The site on this DUF7344 domain-containing protein poses a mixed chemical problem. Its helices present aromatic and aliphatic side chains among glutamates and arginines, so a binder has to cover nonpolar surface while accommodating charges of both signs. The binder here is a nanobody. Every structure, and every gain, loss or tie in binding, is computed rather than measured.

Target sequence: MYEGIQGSQQDGHRIDELYEVLAHRRRRFVLYELYERDSHVSVSELVDALFAWEHRAGDEQTTRESIRASLVRSHLPRMERAGIVNYDAEANTVSLAPGESQTKQIRDLAISHARR

Starting nanobody: QVQLQESGGGLVQPGGSLRLSCAASGFNIEGFIMGWFRQAPGKEREFVAASRGYSGRTNYADSVKGRFTISTDNAKNTVYLQMNSLNSGDTAVYYCAAAVFLSVRRLSPSSVDYWGQGTQVTVSS

The predicted pose of the binder on its target:
């Protein structure tokens, strides 16, 4: 039986899932890019953006292939389960799922995490 | 404690230049949109410029395009506003602003998560 993400904002599982999504730097970056672009984004575009960002930050060992594998196999499915993206694996596109009030909650959690 | 602290304001002659700084503490500016707003006496706070630090994407109000440049220094956790060719219409209190999960094109007073204290810029007539 699935514990649904649909439903109440009061669900403790949803808060834990949002926190977990925000714990990983690549998942945070995906959110930054999706909110910036405000449209459907291809997985390839996200890979290119992550590659550029990680190389600019000094992670020059990272490859596009390793980034793509992590997005497709782990990060995007996890973010979709948390209800914060729509991941179309057939089209290889990603878009934002949350509404305005949920976006504020995600922002507050991301700001708290960024203090790290 | 999140803080945005502006500096660099002052009195300047028309045609002159100033550089404003905004030092951030309590959070890392890298993932945020950093921006500048200004408010002249009796007017509403208006957008001036925005930047997303990790990508270099920017947006400017039409009234300042070509004259003002926003930039960031992630290592110093600081955002700057270089203001050139100043005129009397630029006289205002300038506020640093931070927002997350937004586009540089959508930064508005209602979307700002944190505000600075403001710094006065006065262009003498």
């Amino acid at each position: 039986m699935y514990e649904g993400i649909q439903g109440s904002q009061q669900d403790g599982h949803r808060i834990d899932e949002l926190y977990e999504v925000l714990a990983h730097r690549r998942r945070r970056f995906v959110l930054y890019e999706l909110y910036e672009r405000d449209s459907h984004v291809s997985v390839s575009e996200l890979v290119d953006a992550l590659f550029a960002w990680e190389h600019r930050a000094g992670d020059e060992q990272t490859t596009r292939e390793s980034i793509r594998a992590s997005l497709v196999r782990s990060h995007l499915p996890r973010m979709e389960r948390a209800g914060i993206v729509n991941y179309d694996a057939e089209a290889n596109t990603v878009s934002l799922a949350p509404g305005e009030s949920q976006t504020k909650q995600i922002r507050d959690l991301a700001i708290s995490h960024a203090r790290r | 404690q999140v803080q945005l602290q502006e500096s660099g304001g002052g009195l300047v002659q028309p045609g002159g230049s100033l550089r404003l700084s905004c030092a951030a503490s309590g959070f890392n500016i890298e993932g945020f949109i950093m921006g500048w707003f200004r408010q002249a006496p009796g007017k509403e706070r208006e957008f001036v410029a925005a930047s997303r630090g990790y990508s270099g994407r920017t947006n400017y109000a039409d009234s300042v395009k070509g004259r003002f440049t926003i930039s960031t220094d992630n290592a110093k956790n600081t955002v700057y506003l270089q203001m050139n060719s100043l005129n009397s219409g630029d006289t205002a209190v300038y506020y640093c602003a931070a927002a997350v999960f937004l586009s540089v094109r959508r930064l508005s007073p209602s979307s700002v998560d944190y505000w600075g204290q403001g710094t006065q810029v006065t262009v003498s007539s």

Residues are numbered sequentially along each chain, not by an antibody scheme. Each mutant is made from the running best, initially the starting nanobody.

## Mutant 1: position 113

The change is arginine in place of Asp113, a CDR3 residue that forms a salt bridge with the target's Arg107 and rests against its Ile111. The binder bearing it is predicted to stick far worse than the running best. No reliable pose emerges, but turning an ion pair into two neighbouring positive charges is a plausible cause.

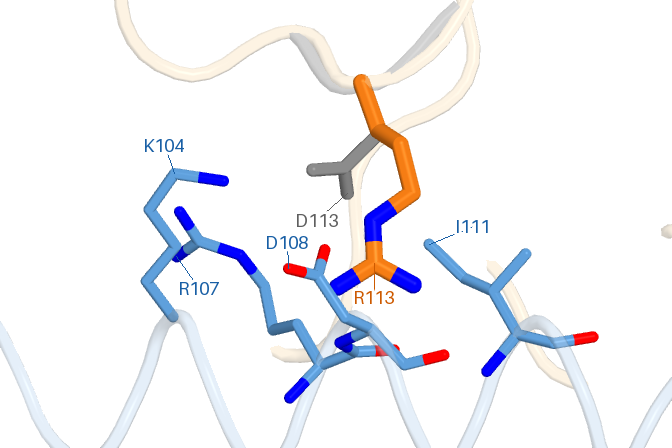
Arginine (orange) in place of Asp113 (gray), overlaid on the earlier pose, with target Arg107 and Ile111 (blue). Throughout, dashed lines are the polar contacts of just the one model drawn; the text follows the consensus of the predictions, so the two can differ.

## Mutant 2: positions 26, 27 and 57

This mutant has leucine in place of Gly26 and tryptophan in place of both Phe27 and Arg57. The first two, in CDR1, graze target Arg115 and Ala114 respectively; Arg57, in CDR2, pairs with target Glu33. The variant is predicted to bind about as strongly, and is not kept. The pose shifts, with Trp27 lying along target residues 114 to 116 while the Glu33 bridge disappears, so gains and losses may cancel.

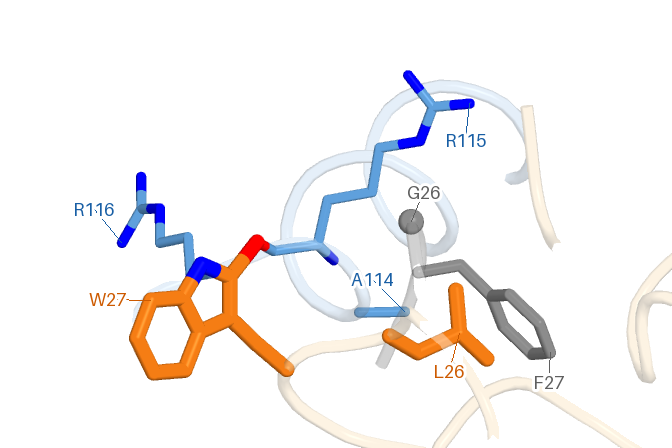
Tryptophan in place of Phe27 and leucine in place of Gly26, with the old binder overlaid on the new pose, beside target Ala114, Arg115 and Arg116.

## Mutant 3: position 57

Consider lysine in place of Arg57, which bridges to the target's Glu33 and leans on its Glu36, but also lies near its Arg37. The change tends to leave computed binding alone, and arginine stays. Lysine keeps only the Glu36 contact, perhaps shedding an attraction and a repulsion together.

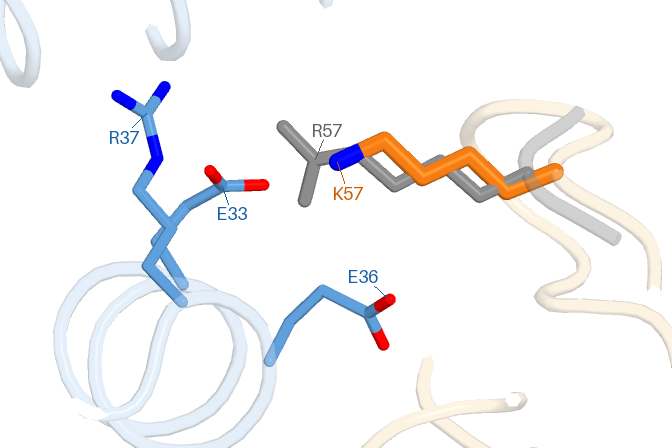
Lysine in place of Arg57, with target Glu33, Glu36 and Arg37.

## Mutant 4: position 100

The change is isoleucine in place of Val100, which sits in CDR3 against target Arg107 and Ile111. This binder is predicted to stick better and becomes the running best. Isoleucine keeps both contacts and also reaches target Tyr32 and Ala110, so its extra carbon probably fills spare room between helices. CDR1 also gains contacts with target Ala114 and Arg115.

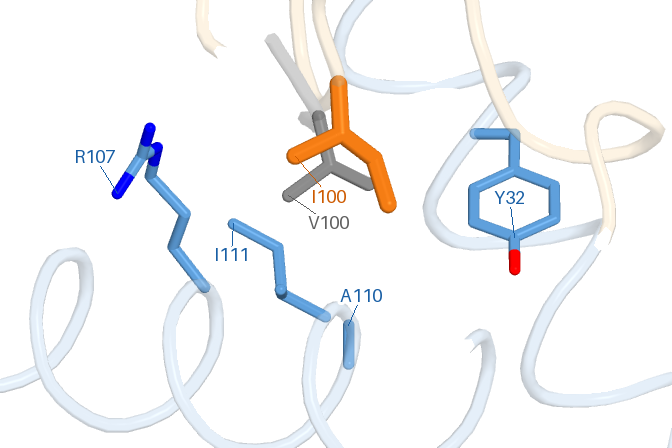
Isoleucine in place of Val100, among target Tyr32, Arg107, Ala110 and Ile111.

## Mutant 5: positions 54 and 113

Here we have proline in place of Tyr54 and tryptophan in place of Asp113. Tyr54, in CDR2, lies against target Phe29, Tyr32 and Trp53 and hydrogen-bonds to Glu33; Asp113 pairs with target Arg107. The variant is expected to bind far less strongly. It has no dependable pose, and losing either the aromatic packing or the ion pair could be responsible.

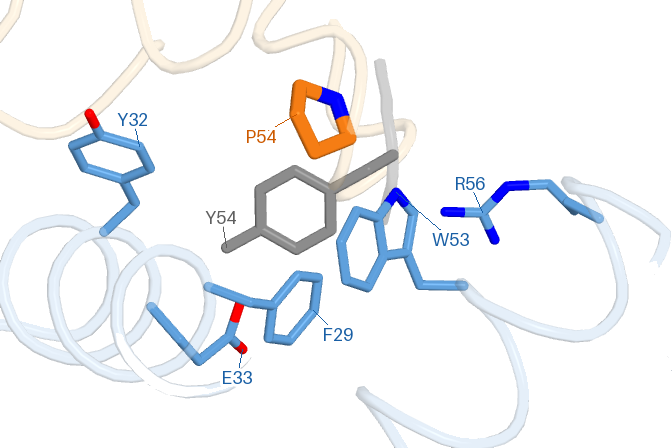
Proline in place of Tyr54, with target Phe29, Tyr32, Glu33 and Trp53.

## Mutant 6: positions 32 and 55

Consider tyrosine in place of Phe32, which rests on target Ala114, together with aspartate in place of Ser55, which brushes target Arg56. The pair greatly worsens predicted binding. The binder cannot be placed with confidence, so contacts cannot tell us whether the hydroxyl or the new charge is the trouble.

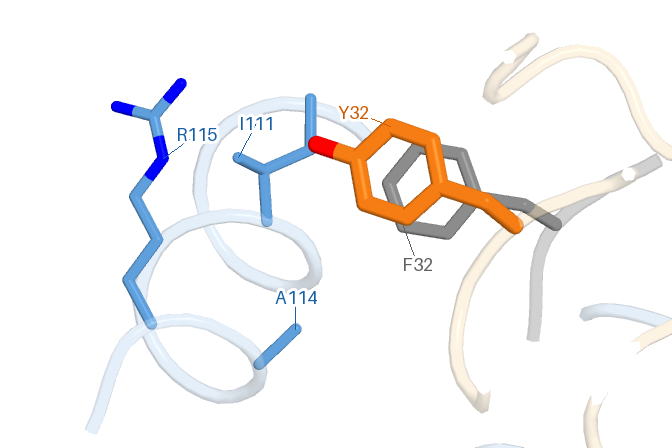
Tyrosine in place of Phe32, near target Ile111, Ala114 and Arg115.

## Mutant 7: positions 31 and 113

The changes are arginine in place of Gly31, which skims target Tyr32 from CDR1, and phenylalanine in place of Asp113, the partner of target Arg107. The binder bearing them is predicted to stick far worse, and its pose is uncertain. Every mutant lacking Asp113 has fared badly, which suggests its bridge matters, although arginine might also crowd position 31.

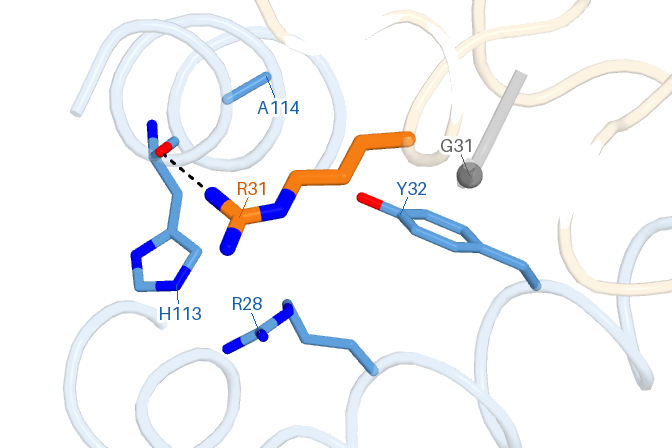
Arginine in place of Gly31, near target Arg28, Tyr32 and Ala114.

## Mutant 8: positions 27 and 31

This mutant puts tyrosine in place of Phe27, now against target Arg115, and aspartate in place of Gly31, beside target Tyr32. It is predicted to bind less strongly. Asp31 pairs with the target's Arg28 and hydrogen-bonds to its Tyr32, but the binder's Val2, Tyr27 and Phe32 sit more loosely on target Ala114 and Arg115. That loosening may outweigh the new bonds, though neither change is isolated.

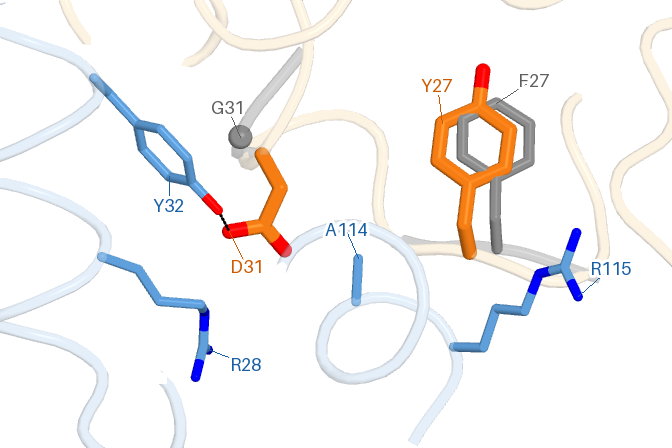
Aspartate in place of Gly31 and tyrosine in place of Phe27, with target Arg28, Tyr32, Ala114 and Arg115.

## Mutant 9: position 57

Consider again lysine in place of Arg57, the partner of target Glu33, now with Ile100 in the binder. Computed binding stays about level, and the change is not adopted. The bridge is lost while the binder's Tyr54 settles against Glu33, so this ion pair seems dispensable.

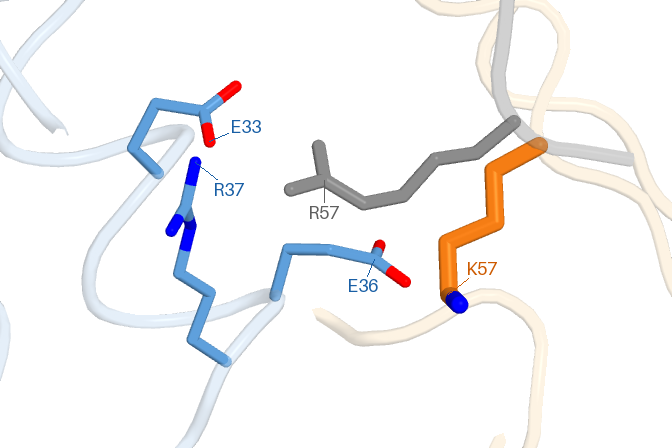
Lysine in place of Arg57, beside target Glu33, Glu36 and Arg37.

## Mutant 10: position 54

The change is arginine in place of Tyr54, whose ring meets target Phe29, Tyr32 and Trp53. This binder is predicted to stick worse than the running best. Arginine still reaches Trp53, but loses the other two rings and the hydrogen bond to target Glu33, and it approaches target Arg25. A neutral aromatic probably suits this patch better than a cation.

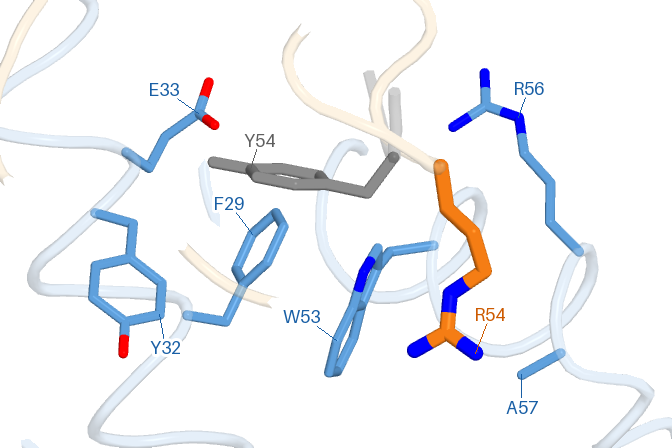
Arginine in place of Tyr54, with target Phe29, Tyr32, Glu33, Trp53 and Arg56.

## Mutant 11: positions 31, 33 and 101

Here we have aspartate in place of Gly31, valine in place of Ile33 and leucine in place of Phe101. The first two lightly touch target Tyr32 and Glu36 respectively, while Phe101 occupies a pocket formed by target Leu31, Tyr32, Tyr35, Ile106, Arg107 and Ala110. The variant is predicted to bind more strongly, and all three changes carry forward.

Leucine meets the same pocket walls, and Val33 remains marginal. Asp31 hydrogen-bonds to the target's Tyr32 and lies against its Ala114, and the binder's Ile100 gains a backbone hydrogen bond to target Arg107. The new bonds or an easier pocket fit could explain the gain, but the credit cannot be divided.

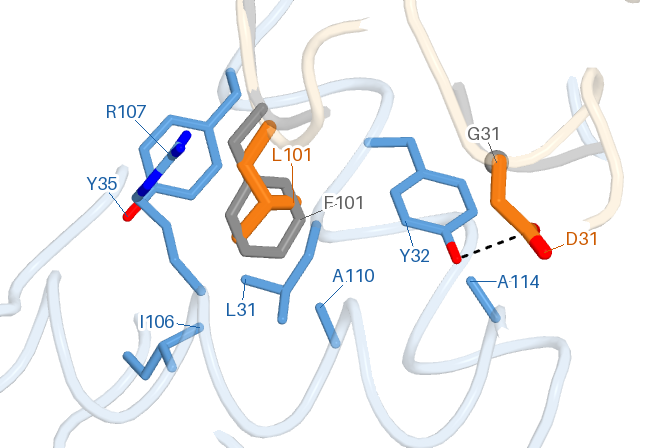
Leucine in place of Phe101 and aspartate in place of Gly31, with target Leu31, Tyr32, Tyr35, Ile106 and Ala114.

## Mutant 12: positions 57, 101 and 103

Consider tyrosine in place of Arg57, asparagine in place of Leu101 and lysine in place of Ser103. The old residues respectively pair with target Glu33, fill the pocket and hydrogen-bond to the backbone of target Glu36. Predicted binding falls steeply. Tyr57 and Lys103 find polar partners, but Asn101 keeps only target Tyr35. A poorly filled hydrophobic pocket is the likeliest cause, though it is not tested alone.

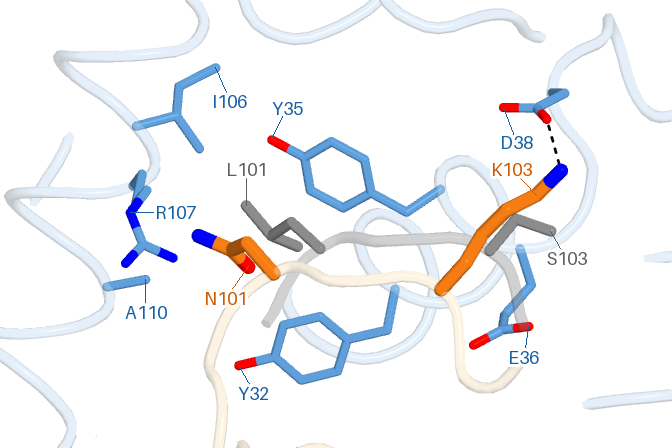
Asparagine in place of Leu101 and lysine in place of Ser103, with target Tyr35, Glu36, Asp38 and Ile106.

## Mutant 13: positions 26, 30 and 52

The changes are tryptophan in place of Gly26, alanine in place of Glu30 and valine in place of Arg52. Gly26 shares a backbone hydrogen bond with target Arg116, Glu30 grazes target Trp53, and Arg52, in CDR2, pairs with target Glu36. This binder is predicted to stick worse. The backbone bond survives, Ala30 makes no steady contact, and valine cannot supply the salt bridge, which is probably the main loss.

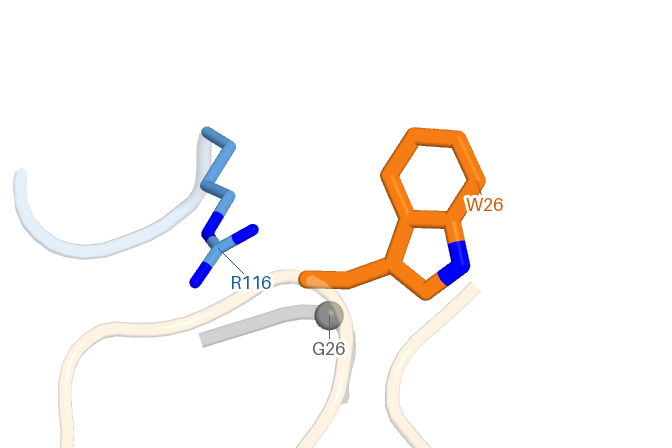
Tryptophan in place of Gly26, beside target Arg116.

## Mutant 14: position 52

With tyrosine in place of Arg52, that partner of target Glu36 is changed alone. The variant is expected to bind far less strongly. The ring rests on Glu36 without balancing its charge, and the binder's Leu101 loses target Leu31 and Tyr35. The binder's Arg57 picks up a bridge to Glu36, apparently too little to compensate for the lost pair and disturbed pocket.

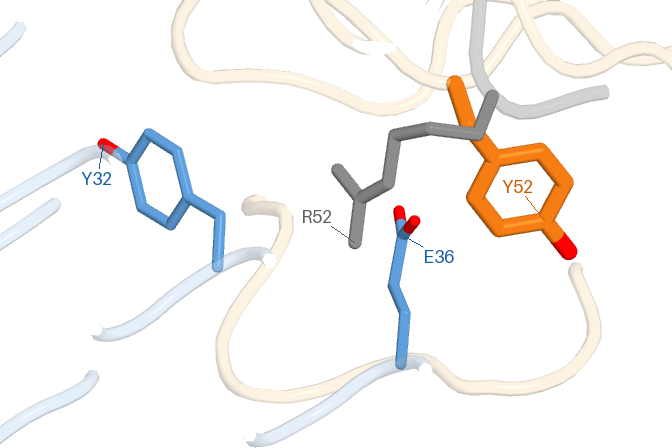
Tyrosine in place of Arg52, with target Tyr32 and Glu36.

## Mutant 15: positions 28, 57 and 103

Consider proline in place of Asn28, glycine in place of Arg57 and leucine in place of Ser103. Asn28 brushes target Ala114 and Arg116, while the other two flank target Glu36. Together the changes sharply worsen computed binding. With no trustworthy pose, lost polar bonds and altered loop shapes are only guesses at the cause.

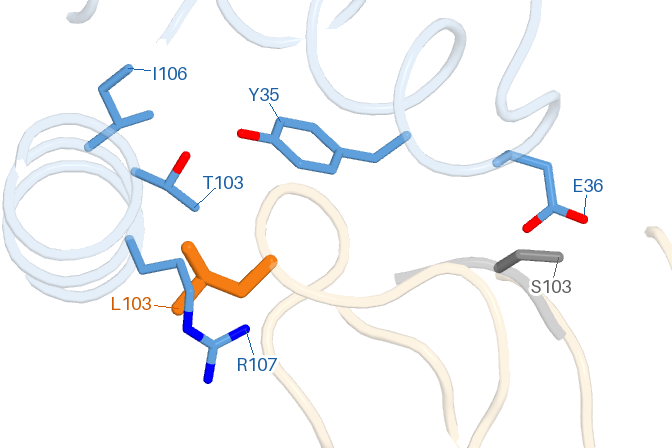
Leucine in place of Ser103, overlaid on the earlier pose, near target Tyr35 and Glu36.

## Mutant 16: position 31

The change is asparagine in place of Asp31, which hydrogen-bonds to target Tyr32. The binder bearing it is predicted to stick worse than the running best. Asparagine still lies against target Tyr32 and Ala114, but the hydrogen bond is gone. Since the two side chains are similar in size, the carboxylate, a stronger acceptor, probably makes the difference.

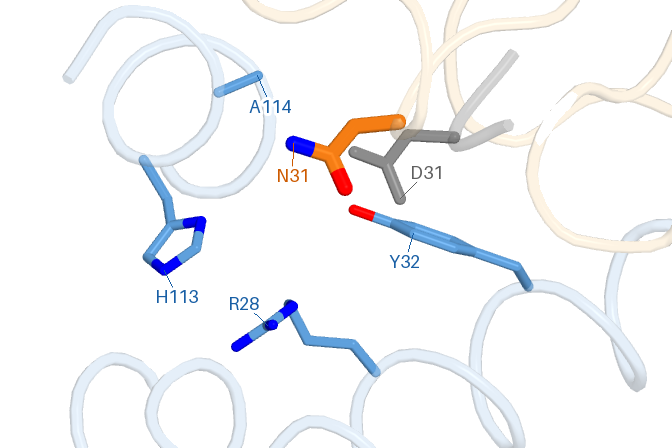
Asparagine in place of Asp31, with target Arg28, Tyr32 and Ala114.

## Mutant 17: positions 30 and 102

This mutant has aspartate in place of Glu30, which grazes target Trp53, and valine in place of Leu102, which skims target Tyr35 and Glu36. It is predicted to bind more strongly, and both changes are kept. Asp30 forms a salt bridge with target Arg56 and a backbone hydrogen bond to Trp53, and the binder's framework residues Thr72 and Asn74 also bond to Arg56. Val102 stays peripheral, so this network is the likelier explanation, although neither change is tested alone.

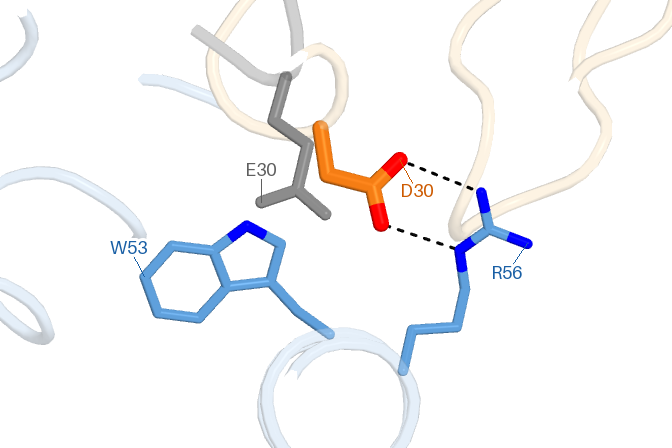
Aspartate in place of Glu30, with target Trp53 and Arg56.

## What this target wants

Mutant 17 is the best design overall, with a confidently modelled interface and far better predicted binding than the start. It carries Asp30, Asp31, Val33, Ile100, Leu101 and Val102.

Final sequence: QVQLQESGGGLVQPGGSLRLSCAASGFNIDDFVMGWFRQAPGKEREFVAASRGYSGRTNYADSVKGRFTISTDNAKNTVYLQMNSLNSGDTAVYYCAAAILVSVRRLSPSSVDYWGQGTQVTVSS

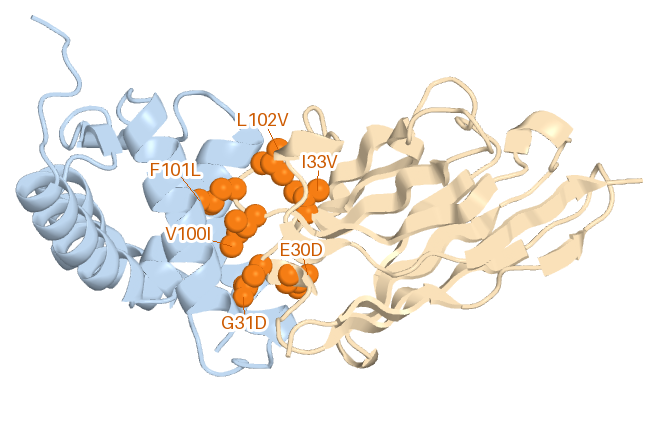
The final complex, with the target pale blue, the binder pale orange and side chains that differ from the start as orange spheres.

The predictions favor a hydrophobic centre in CDR3, with isoleucine at 100 and leucine at 101 against the surface around target Tyr32 and Ala110, and a tyrosine at binder position 54 over target Phe29 and Trp53. Around these they favor well-matched charged residues: Asp113 for target Arg107, Arg52 for target Glu36, Asp31 for target Tyr32 and, less certainly, Asp30 for target Arg56.

Binder position 57 accepts lysine as readily as arginine, and extra bulk at 26 and 27 shows no benefit in the combinations tried. The predictions argue against giving up the charges at 31, 52 or 113, removing the ring at 54 and, probably, putting a polar side chain at 101.